Editing a minibinder against a Roadblock/LAMTOR2 domain protein

The site posed a mixed chemical problem: a binder had to cover greasy side chains on a sheet and a neighbouring helix while accommodating the polar groups among them. The target was a Roadblock/LAMTOR2 domain-containing protein from Lymnaeoidea, and the binder had 94 residues.

Target sequence: MADDMLRSSLECLLEMLLQRGKVSQAFVATVQGEILAKTSGLHVKEQDVMTIVCCLTSSYQGVTRITLFTIAYQCFKLVQSSTLVGRADNSIFVALQGKQTIIVGFAHPSFPGSCIREIQELSQALSQRGL

Starting binder: QSKWVHFMVNADSSRKRIARIVEKAAREAKKKGKNVFALIESKDPKSERTKEVAAFIRKKAKDVGVNIKVVHLRDPDVDKFFSKAIYENFFDED

The predicted pose of the binder on its target:
């Protein structure tokens, strides 16, 4: 079915992302919170997506707090890029909202710039596929 | 509270669009007593276009009267520029 082919295609892109060694887990969702694909072992829920989307669409530009998987992240936004960066003691995440999707990647705290770059490149690849 | 107002621009965007983004971020930073952190997306951070964009951004921030740090997203040393001290200042709480 078309949905299975889309999921398989996205999972392949996520695996390629992981192989570059800077992002350890990732997922792609719609801006409405539907999980389209995720890396193995990641237990993301629609509420997690909606919490991130809510933060990204808020007018507040200061530091906020988002809890994902029982981990509290302190988060800031990159203005004009629809990008949220969250940091905890042993993990960071980067969330990027595109036209129809949101991409979230998790990485070691020593790779914040690399994580942003990897997620931005995946966003460009999705955009080329109409996502 | 973060000591920075953060933004990202594509170096291939028009100067008018880049100016609008920088000026908005810089005015917000000035009003709040904060600095500006700018991330430049570019295919080549060493190209003349990208260097001109970086200089333009720094000029606009200086004209508003705010400090700015400019980092190139595709620089091989991007994580080094996100130094521990700068990254920790994003999340410092007073």
């Amino acid at each position: 079915m078309a949905d299975d082919m889309l999921r398989s295609s996205l999972e392949c892109l996520l695996e390629m992302l992981l192989q570059r060694g800077k992002v350890s887990q990732a997922f792609v969702a719609t801006v409405q919170g539907e999980i389209l694909a995720k890396t193995s072992g990641l237990h993301v829920k629609e509420q997690d997506v909606m919490t991130i989307v809510c933060c990204l669409t808020s007018s507040y530009q200061g530091v906020t707090r988002i809890t994902l998987f029982t981990i509290a992240y302190q988060c800031f936004k990159l203005v004009q890029s629809s990008t949220l960066v969250g940091r905890a003691d042993n993990s960071i995440f980067v969330a990027l909202q595109g036209k129809q999707t949101i991409i979230v990647g998790f990485a070691h705290p020593s790779f914040p710039g690399s994580c942003i770059r990897e997620i931005q490149e995946l966003s460009q690849a999705l955009s080329q596929r109409g996502l | 509270q973060s000591k920075w107002v953060h933004f990202m621009v594509n170096a291939d965007s028009s100067r008018k669009r880049i100016a609008r983004i920088v000026e908005k971020a810089a005015r917000e930073a000035k009003k709040k007593g904060k600095n500006v952190f700018a991330l430049i997306e570019s295919k080549d951070p060493k190209s003349e276009r990208t260097k001109e964009v970086a200089a333009f951004i720094r000029k606009k921030a200086k004209d508003v009267g705010v400090n700015i740090k400019v980092v190139h997203l595709r620089d091989p040393d991007v994580d080094k520029f996100f130094s521990k001290a700068i990254y920790e200042n994003f999340f410092d709480e007073d």

All structures and outcomes here were computed by a prediction model, not measured, and real binding may differ. Each mutant was made by editing the best binder so far, the parent sequence, and was compared with it.

1. We began with Arg74→Tyr + Asp79→Glu. Arg74 formed a salt bridge with target Glu121, while Asp79 nestled against target Phe111 through Ser114, hydrogen-bonding to Gly113 and Ser114. These edits yielded a far looser predicted binder. No reliable pose emerged, so either lost interaction could have been responsible.

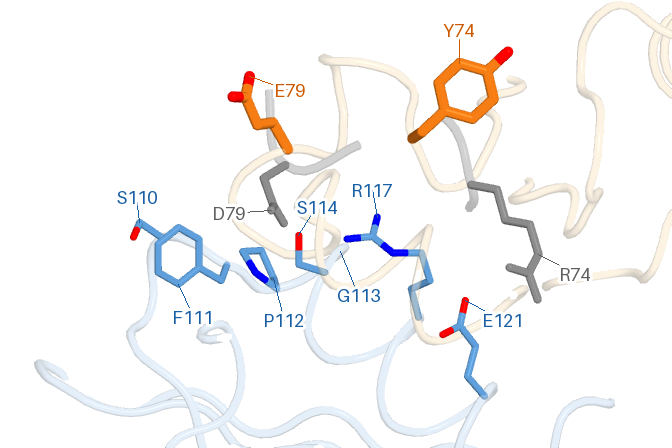
Arg74→Tyr + Asp79→Glu are overlaid on the parent pose near target Gly113, Ser114 and Glu121, with old side chains gray, new ones orange and target residues blue. These views use one predicted model apiece and draw its polar contacts as dashes; the text follows the consensus of the predictions, so the two can differ.

2. In Glu28→Gln + Asp79→Trp, the same aspartate was replaced along with a first-helix glutamate that grazed target Gln61. Owing to this pair, the modelled complex weakened greatly. The binder could not be placed with confidence, perhaps because an indole cannot accept hydrogen bonds as a carboxylate does.

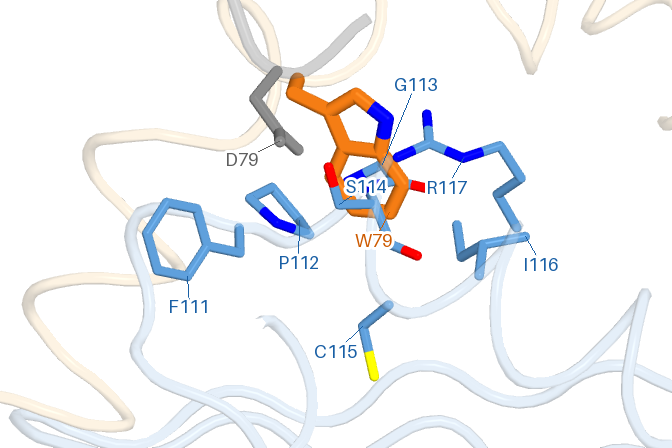
Asp79→Trp is overlaid on the parent pose beside target Phe111 through Arg117.

3. Leu73→Gln + Glu88→Gln changed a loop leucine resting on target Ile116 and Arg117, and a third-helix glutamate without a regular partner. We'd have expected binding weaker than the parent sequence's. The pose was uncertain, but making a hydrophobic contact polar seemed the likelier cost.

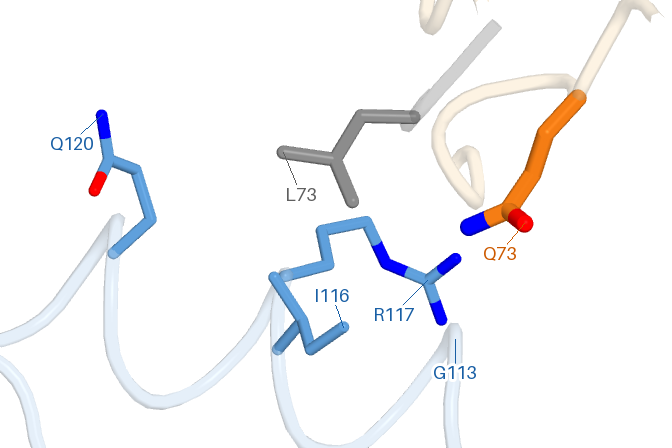
Leu73→Gln is overlaid on the parent pose near target Ile116 and Arg117.

4. Glu28→His alone altered the residue that brushed target Gln61. Predicted binding afterwards was about the same, and the parent sequence stayed. His28 found no lasting contact, the pose shifted, and binder Leu39 left target Ile116. Position 28 apparently contributed little.

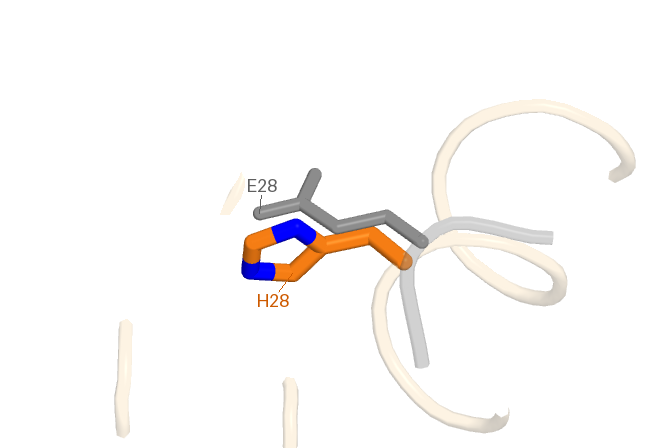
Glu28→His is shown with the old binder laid onto the new pose and no target residue near enough to draw.

5. Next came Lys24→Phe + Phe90→Leu. Lys24, in the first helix, skimmed target Gln80, and Phe90, in the third, lay against target Phe76. Versus the parent sequence, this mutant was predicted to be the stronger binder, and both edits were kept. Phe24 packed against target Val79, while Leu90 still met Phe76. Added hydrophobic cover may have helped, though neither edit was tested alone.

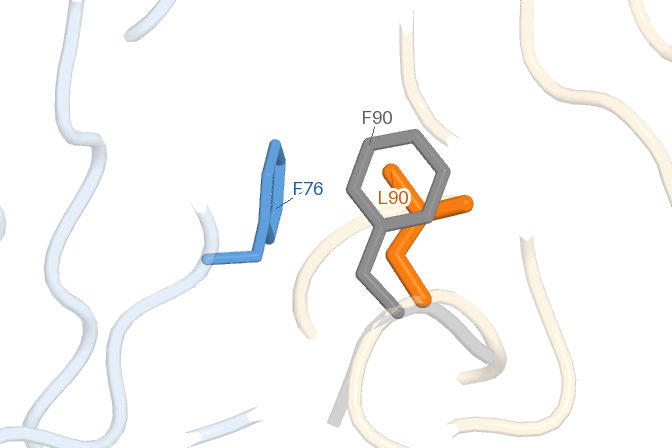
Phe90→Leu is shown beside target Phe76.

6. Met8→Pro + Asp79→Ser replaced a first-strand methionine touching target Leu78 and Ser81, and the aspartate bonded to target Gly113 and Ser114. With these in place, the modelled binder plausibly bound far worse. It had no dependable pose. Proline may have disrupted the strand, and serine lacked aspartate's charge.

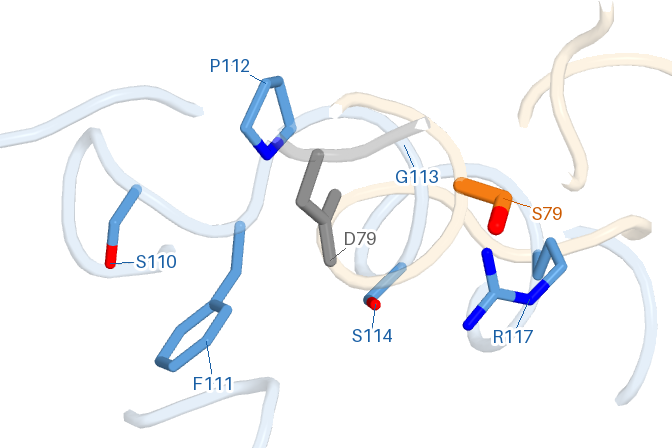
Asp79→Ser is overlaid on the parent pose near target Ser110 through Ser114.

7. Phe82→His changed a third-helix ring lying on target Pro112, Gly113 and Ile116. This single edit yielded a much looser predicted binder. No convincing pose remained, suggesting that this nonpolar patch was poorly served by a smaller, more polar ring.

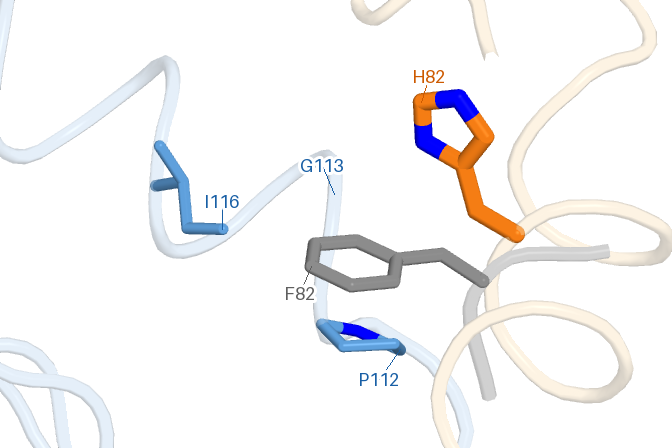
Phe82→His is shown with target Pro112, Gly113 and Ile116.

8. His6→Phe altered a first-strand residue that touched target Phe76 and paired its backbone with target Val79. Owing to this edit, the computed complex strengthened greatly, and the mutant became the parent sequence. Phe6 retained the backbone bond and covered both Phe76 and Leu78 on the target, while binder Met8 reached target Ile116. A fully nonpolar ring probably suited this greasy stretch of sheet better.

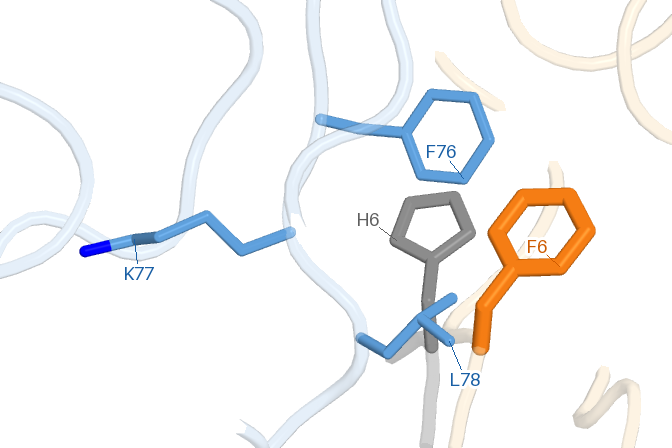
His6→Phe is shown against target Phe76, Lys77 and Leu78.

9. Gln1→Ser + Ser2→Gly trimmed the binder's tip, where Gln1 had no consistent partner and Ser2 just reached target Val63. Expected binding afterwards was essentially unchanged, and neither edit was kept. The faint contact passed to Ser1, as might happen at a loose terminus.

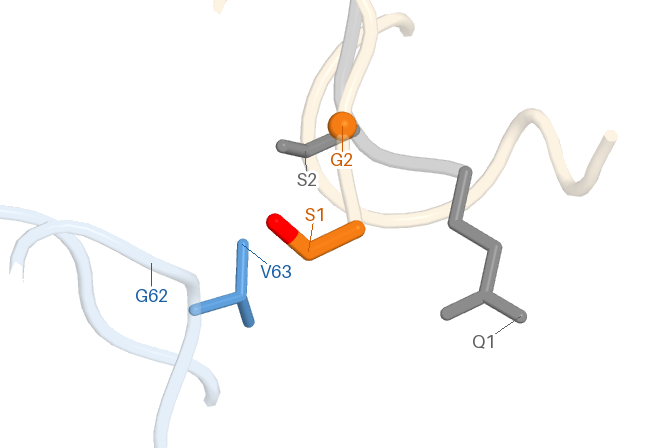
Gln1→Ser + Ser2→Gly appear near target Gly62 and Val63, with the old binder laid onto the new pose.

10. Asp79→Ile + Ile86→Ala replaced the hydrogen-bonding aspartate and a third-helix isoleucine set among target Phe76, Arg87 and Pro112. Versus the parent sequence, this was predicted to be much the weaker binder. Its placement was unresolved; lost hydrogen bonds and lost nonpolar bulk could both have contributed.

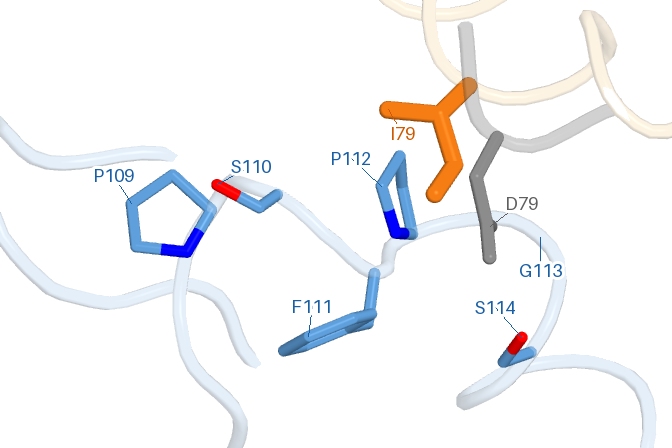
Asp79→Ile is shown beside target Pro109 through Ser114.

11. Arg74→Tyr then came alone, at a loop arginine that now only grazed target Arg117 and Glu121. With tyrosine in place, the modelled binder plausibly bound about equally well, and arginine stayed. Tyr74 leaned on Arg117 and hydrogen-bonded to Glu121. That tolerance pointed to Asp79→Glu as the first mutant's problem, although the parent sequence had since changed.

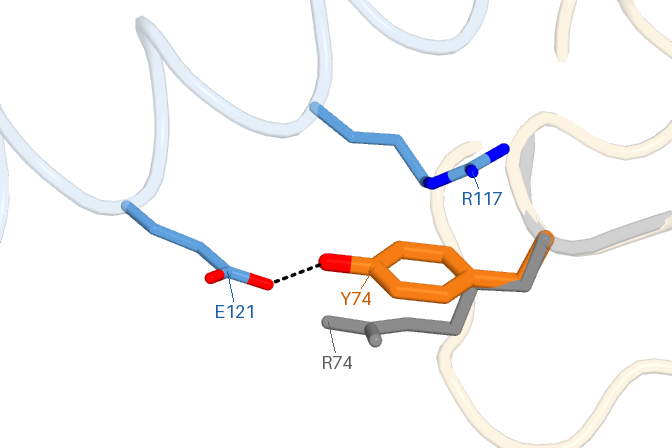
Arg74→Tyr is shown with target Arg117 and Glu121.

12. Val78→Tyr + Asn89→Met changed two third-helix residues: valine sat on target Gly113, and asparagine lightly touched target Val63 and Phe76. The pair yielded a far looser predicted binder. Met89 packed against both neighbours, but Tyr78 held no stable contact, and binder Leu73 lost its backbone bond to target Arg117. Tyrosine may have been too large for valine's place.

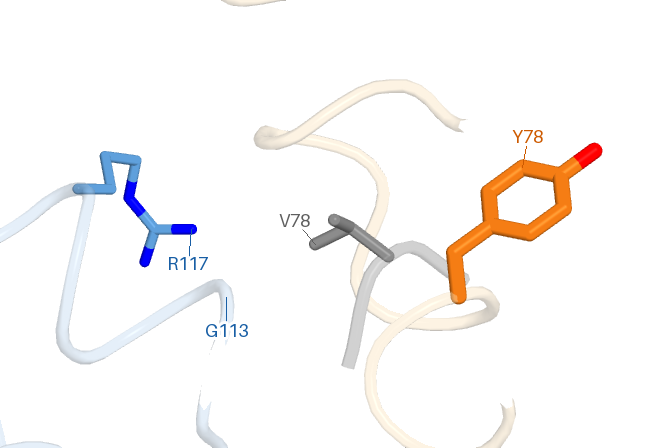
Val78→Tyr is shown near target Gly113 and Arg117.

13. Phe6→Ile + Asp79→Val exchanged the ring on target Phe76 and Leu78, and the carboxylate at target Gly113 and Ser114. Owing to these edits, the computed complex weakened sharply. No trustworthy pose was found. Valine could not supply aspartate's side-chain hydrogen bonds, and losing the ring may have added to the cost.

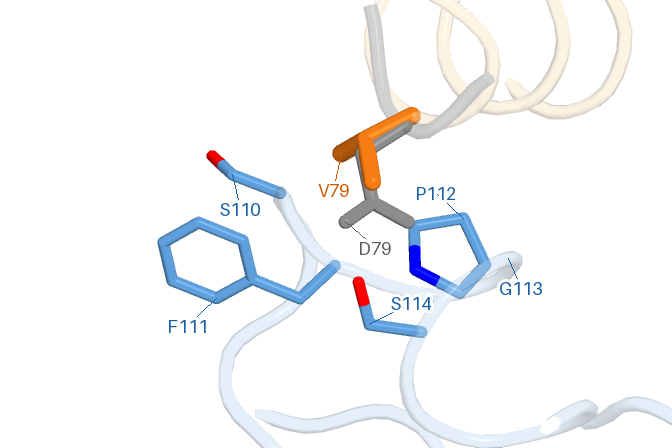
Asp79→Val is shown beside target Ser110 through Ser114.

14. Asp79→Ile + Leu90→Tyr replaced that aspartate and a leucine surrounded by target Val63, Gln74, Phe76 and Arg87. We'd have expected binding far weaker than the parent sequence's. Like every mutant lacking Asp79, this one had no clear pose, so tyrosine's own effect could not be read.

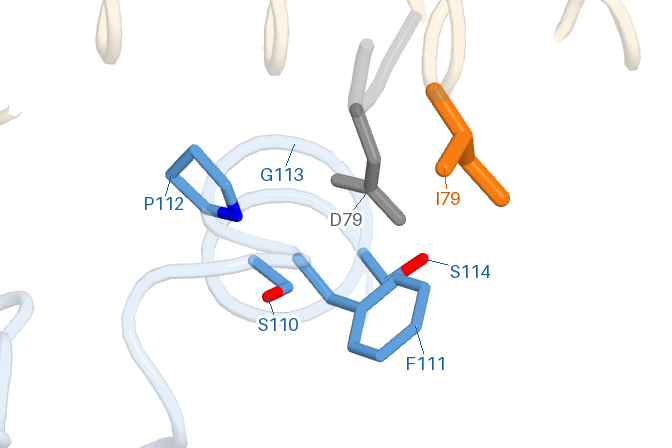
Asp79→Ile is shown with target Pro112, Gly113 and Ser114.

15. Phe6→Leu + Phe7→Leu altered adjacent strand residues, the first covering target Phe76 and Leu78, the second skimming target Leu78 and Val79. Predicted binding afterwards was weaker. Leu7 packed against Val79, while Leu6 kept the backbone bond and Phe76 but lost Leu78. Leucine was perhaps too small to span both.

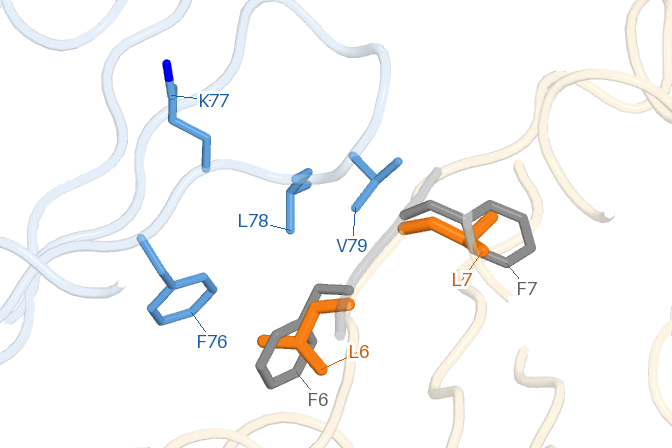
Phe6→Leu + Phe7→Leu are shown along target Phe76 through Val79.

16. Leu73→Phe enlarged the loop residue lying against target Gly113, Ile116 and Arg117. Versus the parent sequence, this mutant was modelled as the weaker binder. Phe73 kept Ile116 and its backbone bond to Arg117, but both it and binder Val78 lost Gly113, which binder Phe82 picked up. The ring probably disturbed a close fit.

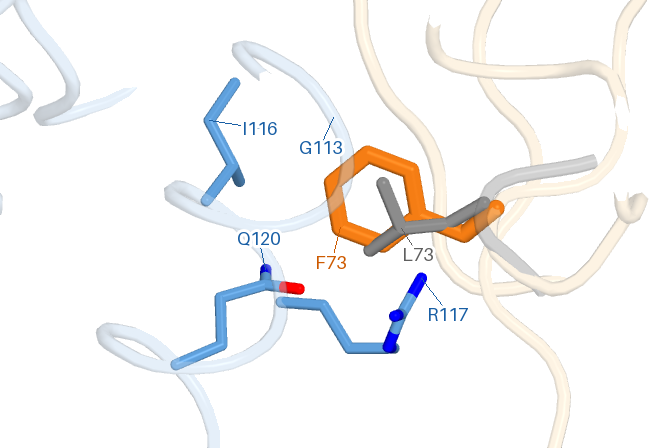
Leu73→Phe is shown with target Gly113, Ile116, Arg117 and Gln120.

17. Glu41→Asn + Asn89→His changed a second-strand glutamate that brushed target Gln120, and the asparagine that brushed target Val63 and Phe76. With these in place, the modelled binder plausibly bound better, and both were carried forward. Asn41 hydrogen-bonded to Gln120, His89 settled against Val63 and Phe76, and binder Val5 reached target Val79. Either edit could have supplied the gain.

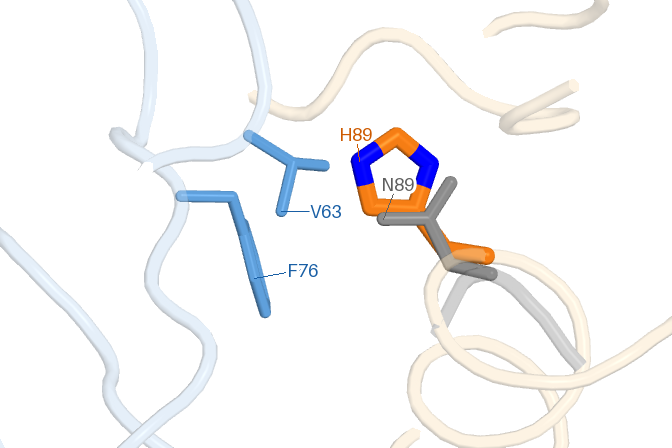
Asn89→His is shown beside target Val63 and Phe76.

18. Leu90→Trp replaced the leucine among target Val63, Gln74, Phe76 and Arg87. The edit yielded a looser predicted binder. Trp90 touched the same residues, but neighbours rearranged: binder His89 lost target Val63 and binder Met8 lost its bond to target Ser81, while other contacts formed. Crowding was possible, though the contacts gave no clear explanation.

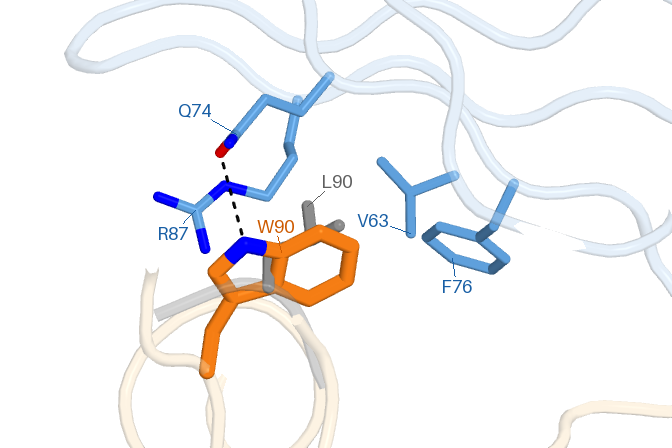
Leu90→Trp is shown among target Val63, Gln74, Phe76 and Arg87.

The best design overall was mutant 17, carrying His6→Phe + Lys24→Phe + Glu41→Asn + Asn89→His + Phe90→Leu. It had a confidently modelled interface and was predicted to bind far better than the starting binder.

Final binder: QSKWVFFMVNADSSRKRIARIVEFAAREAKKKGKNVFALINSKDPKSERTKEVAAFIRKKAKDVGVNIKVVHLRDPDVDKFFSKAIYEHLFDED

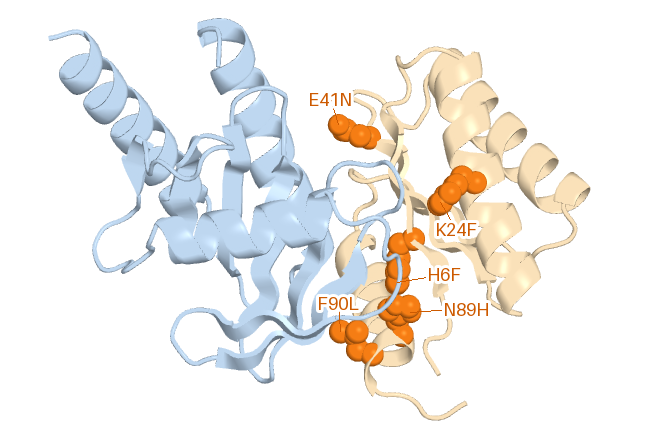
The final complex is shown with the target pale blue, the binder pale orange and side chains that differ from the start as orange spheres.

So what did this target want? At its helix, the predictions favored aspartate at binder position 79, hydrogen-bonding to target Gly113 and Ser114 and probably capping the helix's start. Every replacement fared badly, although each came with another edit. Around it they favored fitted nonpolar residues on the binder: Phe82, Leu73 and, less certainly, Val78.

Along the target's sheet, they favored phenylalanine at binder position 6, spanning target Phe76 and Leu78 with its backbone paired to Val79. On evidence from paired edits, they also favored binder Phe24 over target Val79, binder His89 and Leu90 around target Phe76, and binder Asn41 as a polar partner for target Gln120.

Binder positions 1, 2, 28 and 74 tolerated some change. The predictions argued against giving up Asp79, putting polar side chains at 73 or 82, and adding large rings at 73, 90 and probably 78.